# Reading a nanobody interface on a DUF7674 protein

The starting design is a nanobody that sits on a largely helical face of a DUF7674 domain-containing protein from Paenibacillus.

Target: MEKDILISQFLKLFPEFNDRYIEHVEFNQEFLGHVFFGDEVSTHVERLLQEQSDFEQIEKFFRFFEWMALHSDLYIVQVLSTTILYNLGGDIDVLHKVYQYMGHRTKKLSVEIEDLHTGKYFS

Starting nanobody: EVQLVESGGGLVQPGRSLTLSCAASGFDVSESIMGWYRQAPGKQRELVAAILLDLTKAADSVKGRFTISRDNAKNSIYLQMNSLRPEDTALYYCAAAEVGPTGPWYWGQGTQVTVSS

Predicted complex (target, then binder):
Amino acid sequence: MEKDILISQFLKLFPEFNDRYIEHVEFNQEFLGHVFFGDEVSTHVERLLQEQSDFEQIEKFFRFFEWMALHSDLYIVQVLSTTILYNLGGDIDVLHKVYQYMGHRTKKLSVEIEDLHTGKYFS
Amino acid sequence: EVQLVESGGGLVQPGRSLTLSCAASGFDVSESIMGWYRQAPGKQRELVAAILLDLTKAADSVKGRFTISRDNAKNSIYLQMNSLRPEDTALYYCAAAEVGPTGPWYWGQGTQVTVSS
């Protein structure tokens, strides 16, 4: 299904996450896309940004995020927006650092998510 | 300067095949998202197929008939269009997305495909 397509494509580009995927499925008895991308992927991207290391790998993640944003599939776009971008947008300083890596469609989704974070309470 | 130059369009009969080509310059297609879009008269532009590294996808309306491919050595992408139908008639655009500080979407000028008996 849509989540099987998402994880298959991700692991094809990022095979270093294969062991994390196997452990995730063994523990949860199924693939939980929001949990996996939230716990493993967005935290990994944050770590790379904090260490100021492997900028080529950060660009590769954001190319994949832009690929996800191209899908009209609701599940895949929701994992990108409500989990990955929501997590990356929770810290304004992190968000400013990642904007430069975002593709056009990813930026559009990020703006929509940030309206949910801040526009309701302080705008 | 980024340029995308499409070629290979034309008039074909239903059931025939065409191959569209897109030569890119000013950037490297090997790691970029590349795609083919089409716009039929009176319709909005729609994604036909896209490629990123080893990943490909195609719109449901063309799945099984159209295949996108990339040749990194020629800095080009292709669209193999088989079993063409009158509803595939459209202006076909090559498109590229970059990420990073300077990477907007880029569009070619398009190549016309007309499927008519």

Numbering is sequential along each chain, not by an antibody scheme. Binder I33 in CDR1 and A50, L52, L55 and K57 in CDR2 gather around target W67. Binder E31 forms a salt bridge with target R63, and the binder's framework Y37 hydrogen-bonds to target R105. From CDR3, V99 rests on target R63 and W105 on target L70.

No experiments support the structures or binding outcomes here; all are computed predictions.

## Trial 1: K57L

Binder K57, in CDR2, lies against target W67 and H71. In terms of predicted binding, K57L is an improvement over the starting design, and it becomes the current lead.

Leucine keeps both partners, and binder I33 gains contact with target R63. A nonpolar side chain probably suits these rings better than a charged one.

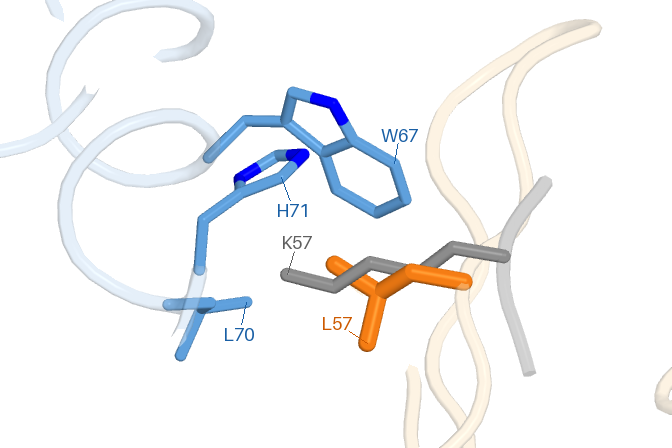
K57L beside target W67, L70 and H71, with the old side chain gray, the new one orange and target residues blue. Throughout, dashed lines are the polar contacts of just the one model drawn; some don't hold up in repeat predictions, and the text doesn't count them.

## Trial 2: I33V

Binder I33, in CDR1, touches target R63, E66 and W67. For binding to the target, I33V is predicted to be about neutral, so isoleucine stays.

Valine retains only R63, while binder L52 picks up target L13, which may offset the loss.

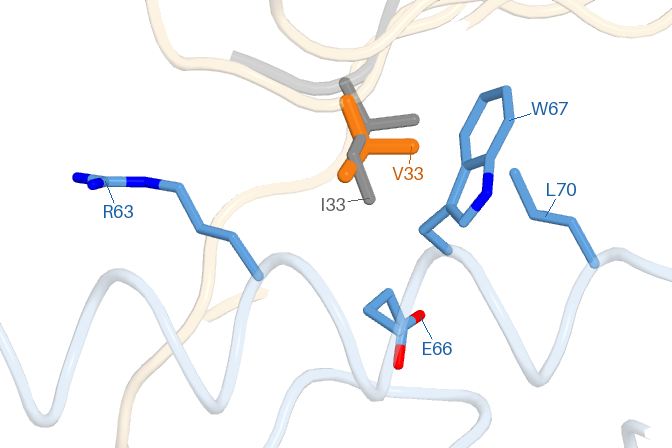
I33V with target R63, E66, W67 and L70.

## Trial 3: I51N

Binder I51, in CDR2, only grazes target W67. With I51N, the nanobody is expected to bind less strongly than the current lead.

Asparagine also grazes W67, but binder I33 loses target R63. Isoleucine may support the loop from within the nanobody, a role that a polar residue fills poorly.

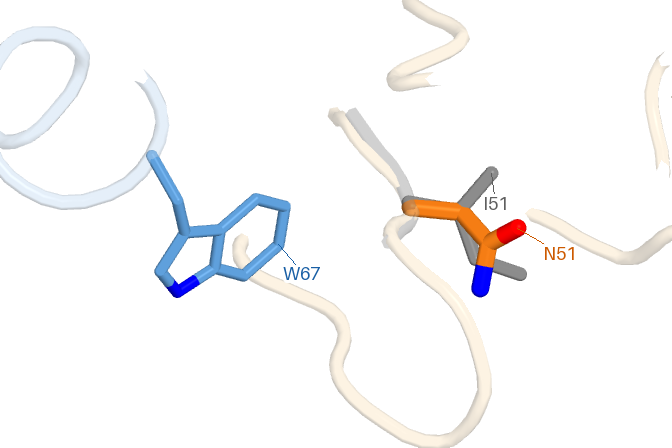
I51N with target W67.

## Trial 4: W105K

Binder W105, in CDR3, rests on target L70. In modelled binding, W105K is a step backward from the current lead.

Lysine finds no lasting partner, probably because its slender, charged side chain cannot cover a leucine as the broad ring does.

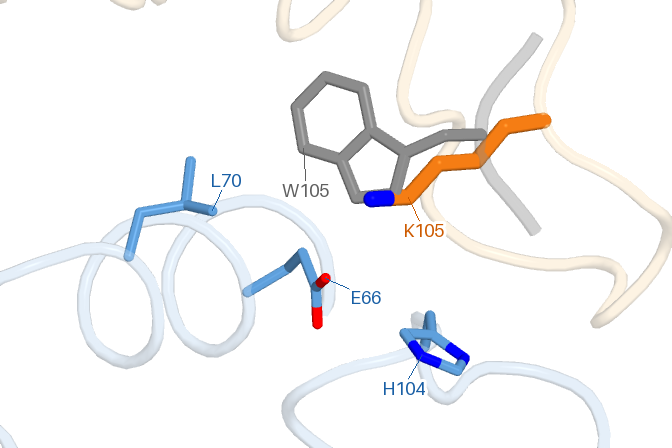
W105K with target E66, L70 and H104.

## Trial 5: V99T

Binder V99, in CDR3, leans on target R63. For predicted binding, V99T is roughly neutral, and valine is kept.

Threonine, similar in shape but more polar, makes no consistent target contact. This suggests that valine's contact with R63 contributes little.

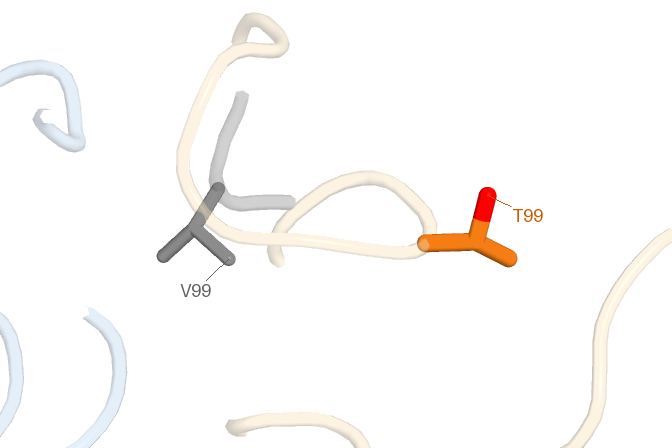
V99T, with the old binder superimposed on the new pose and no target residue near enough to draw.

## Trial 6: A50G

Binder A50, in CDR2, just brushes target W67 and L70 in the current lead. With A50G, the nanobody is predicted to bind far less strongly.

Glycine brushes only W67, and binder I33 loses target R63. These small changes hardly explain so large an effect; glycine may loosen the backbone or leave a cavity.

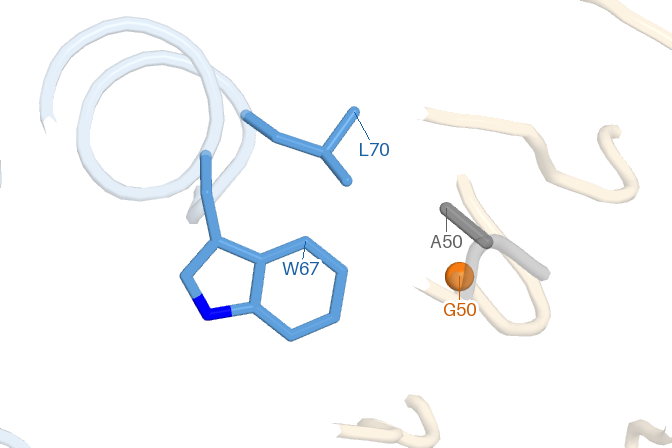
A50G with target W67 and L70.

## Trial 7: L52V

Binder L52, in CDR2, presses against target R63 and W67. In computed binding, L52V is a large step backward from the current lead.

The variant cannot be placed reliably on the target, so its contacts are unknown. Valine is shorter and branches nearer the backbone, and may fail to fill leucine's space.

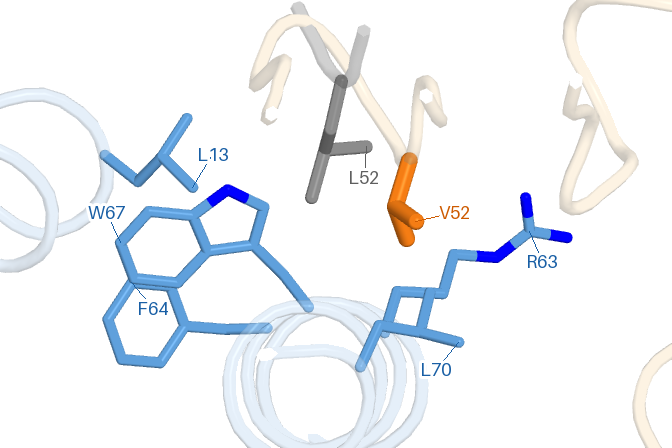
L52V with target L13, R63, F64, W67 and L70.

## Trial 8: L57F

Binder L57, carried forward from trial 1, contacts target W67 and H71. For binding, L57F is predicted to be detrimental.

Phenylalanine keeps both partners. Binder D54 gains a backbone hydrogen bond with target K12, while binder I33 loses target R63. The larger ring may nudge the surrounding interface out of its best fit.

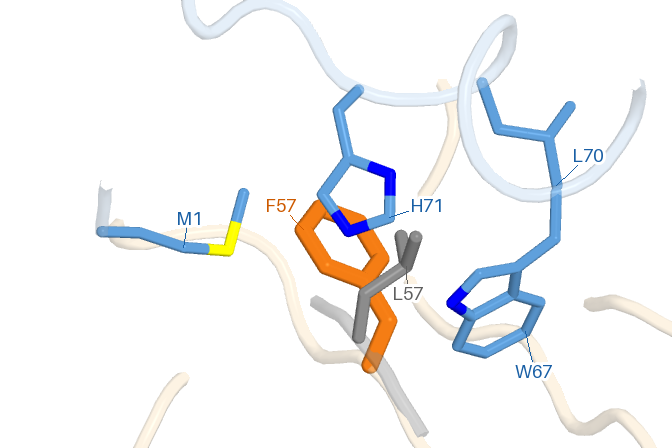
L57F with target M1, W67, L70 and H71.

## Trial 9: G103A

Binder G103, in CDR3, has no persistent contact with the target. With G103A, the nanobody is expected to bind more strongly, and the mutation joins K57L in the current lead.

Alanine settles against the target's own G103, which happens to share its number. Binder V99 now reaches target M102, and binder W105 reaches target H104. The methyl group probably adds packing and steadies CDR3.

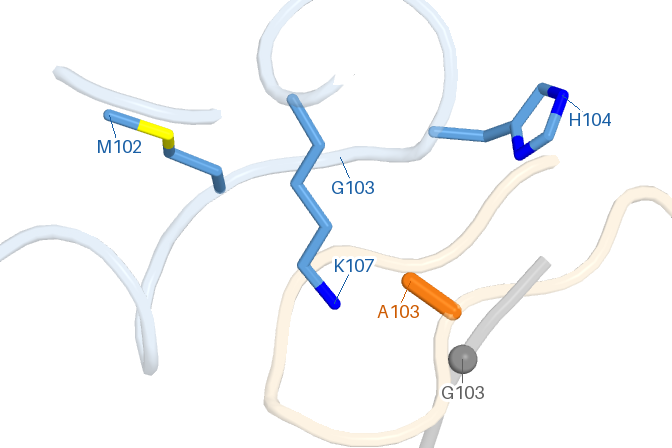
Binder G103A with target M102, G103, H104 and K107.

## Trial 10: L55W

Binder L55, in CDR2, nestles among target Q9, K12, L13, F64 and W67. In terms of predicted binding, L55W falls far behind the current lead.

Tryptophan loses K12, and contacts shift widely. Binder I33 regains target R63, and binder L47 and L57 meet target L70. However, binder A50 leaves target W67, binder V99 leaves target M102, and binder G100 loses a backbone hydrogen bond to target K107. The ring seems too bulky for this pocket.

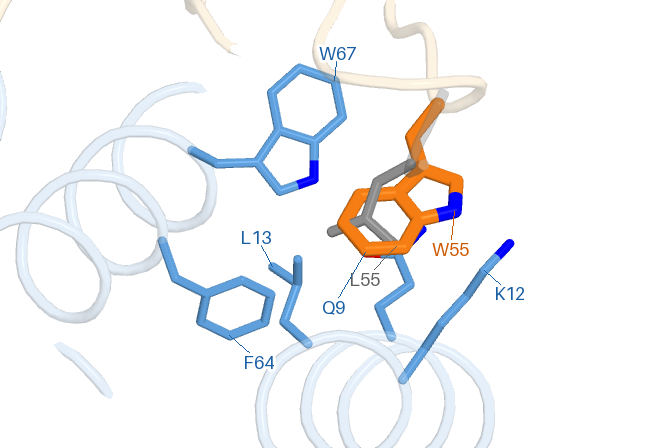
L55W with target Q9, K12, L13, F64 and W67.

## Trial 11: A103H

Binder A103 sits against target G103. For modelled binding, A103H is detrimental, so alanine remains.

Histidine holds no stable contact, and binder V99 and G100 lose their links to target M102 and K107, respectively. The space beside this target loop appears to suit a methyl group but not a ring.

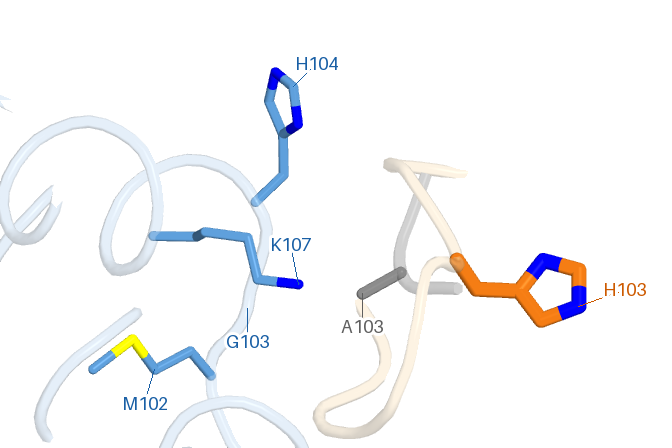
Binder A103H with target M102, G103, H104 and K107.

## Trial 12: I51K

Binder I51 still makes only glancing contact with target W67. With I51K, the nanobody is predicted to bind much less strongly than the current lead.

No dependable bound arrangement emerges. If this side chain helps support the fold, burying a charge would plausibly cost even more than burying asparagine.

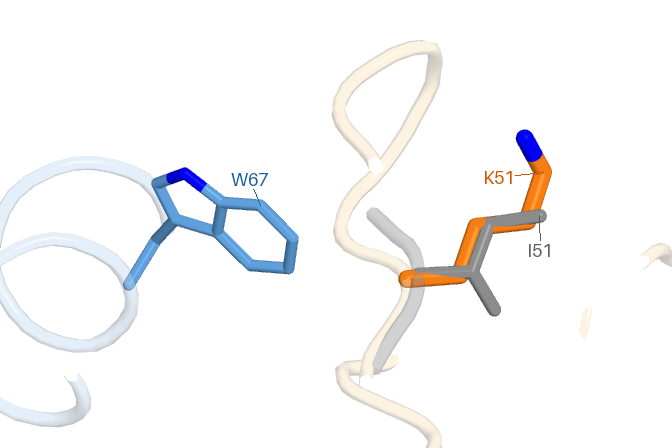
I51K superimposed on the earlier design's pose, with target W67.

## Trial 13: L52G

Binder L52 spans target R63 and W67. In predicted binding, L52G is a major step back from the current lead.

The variant's position on the target is uncertain. Together with L52V, this suggests that the site needs leucine's reach.

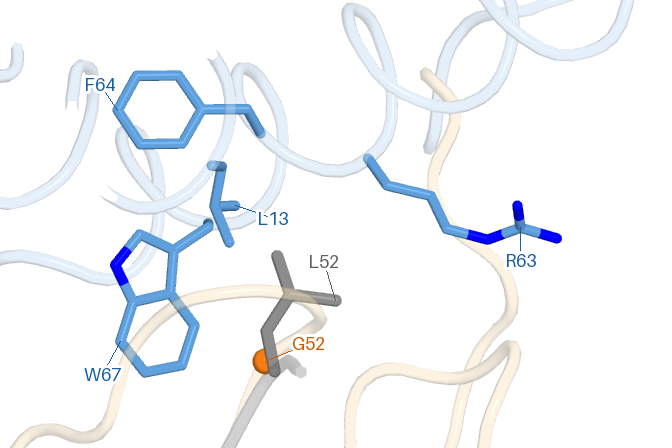
L52G overlaid on the earlier design's pose, with target L13, R63, F64 and W67.

## Trial 14: I33G

Binder I33 now lies against target E66 and W67. For computed binding, I33G is strongly detrimental.

There is no trustworthy pose from which to read contacts. Since valine is tolerated, the position probably needs some nonpolar bulk, or a stiffer backbone than glycine provides.

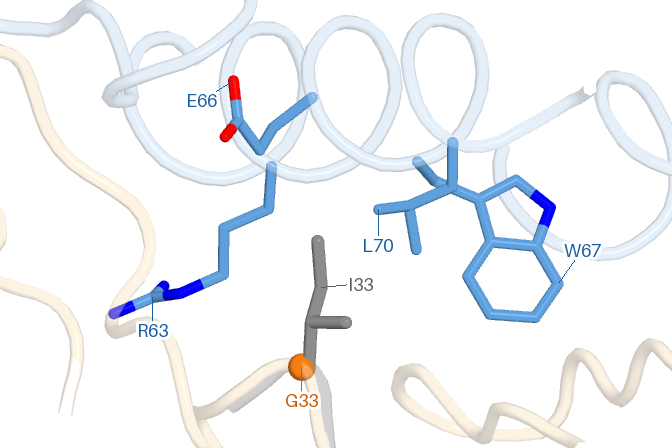
I33G overlaid on the earlier design's pose, with target R63, E66, W67 and L70.

## Trial 15: P104A

Binder P104, in CDR3, has no regular partner on the target. With P104A, the nanobody is expected to bind more strongly, and this variant becomes the current lead.

Alanine only skims target H104, but neighboring binder W105 gains a hydrogen bond to target E66. Removing proline's backbone constraint may let the tryptophan settle better.

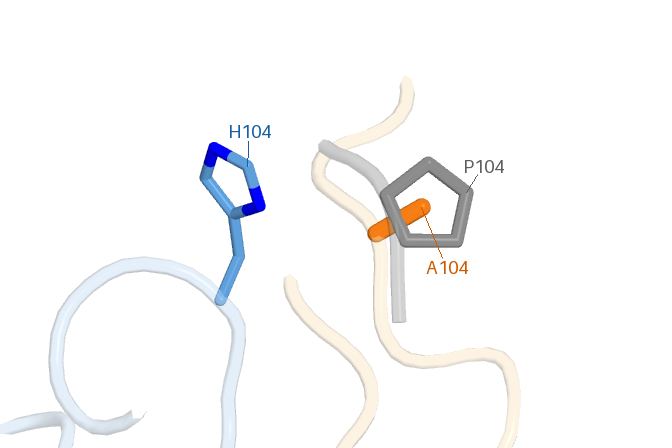
Binder P104A with target H104.

## Trial 16: L53E

Binder L53, in CDR2, touches target L13. In terms of predicted binding, L53E is neither a clear gain nor a clear loss, and the current lead stands.

Glutamate still touches L13, although binder L52 loses target R63. Its carbon stem may supply the packing while its charge stays in water.

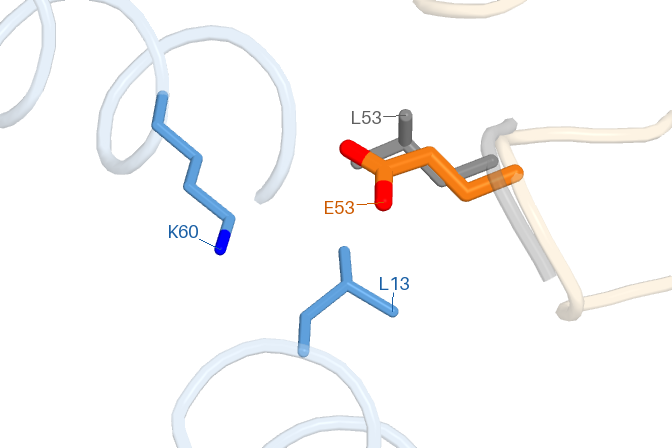
L53E with target L13 and K60.

## The resulting design

The best design overall carries K57L/G103A/P104A. It is predicted to bind far better than the start, with a confidently modelled interface.

Final nanobody: EVQLVESGGGLVQPGRSLTLSCAASGFDVSESIMGWYRQAPGKQRELVAAILLDLTLAADSVKGRFTISRDNAKNSIYLQMNSLRPEDTALYYCAAAEVGPTAAWYWGQGTQVTVSS

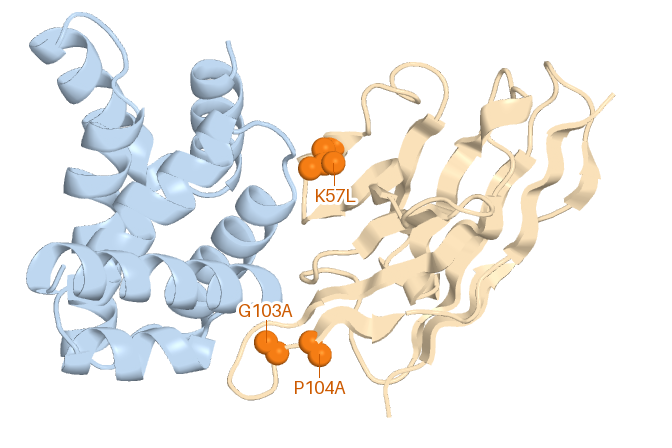
The final complex, with the target pale blue, the binder pale orange and the side chains of K57L/G103A/P104A as orange spheres.

## What this target wants from a binder

The predictions favor closely fitted nonpolar side chains around target W67: alanine at binder position 50, leucine at 52, 55 and 57, and isoleucine or valine at 33. Binder I51 is worth keeping despite its slight contact, whereas position 53 tolerates glutamate.

In CDR3, they favor alanine at 103 and 104 and tryptophan at 105, which meets target E66, L70 and H104. Threonine at binder position 99 is tolerated, though tested only before those alanines are present. In the final model, the backbone of binder G100 hydrogen-bonds to target Y101, M102 and K107. Binder E31 and Y37 keep their polar links to target R63 and R105, but no trial mutates them.

The predictions argue against glycine at binder positions 33, 50 or 52, valine at 52, polar or charged residues at 51, lysine at 105, and bulky rings at 55, 57 or 103.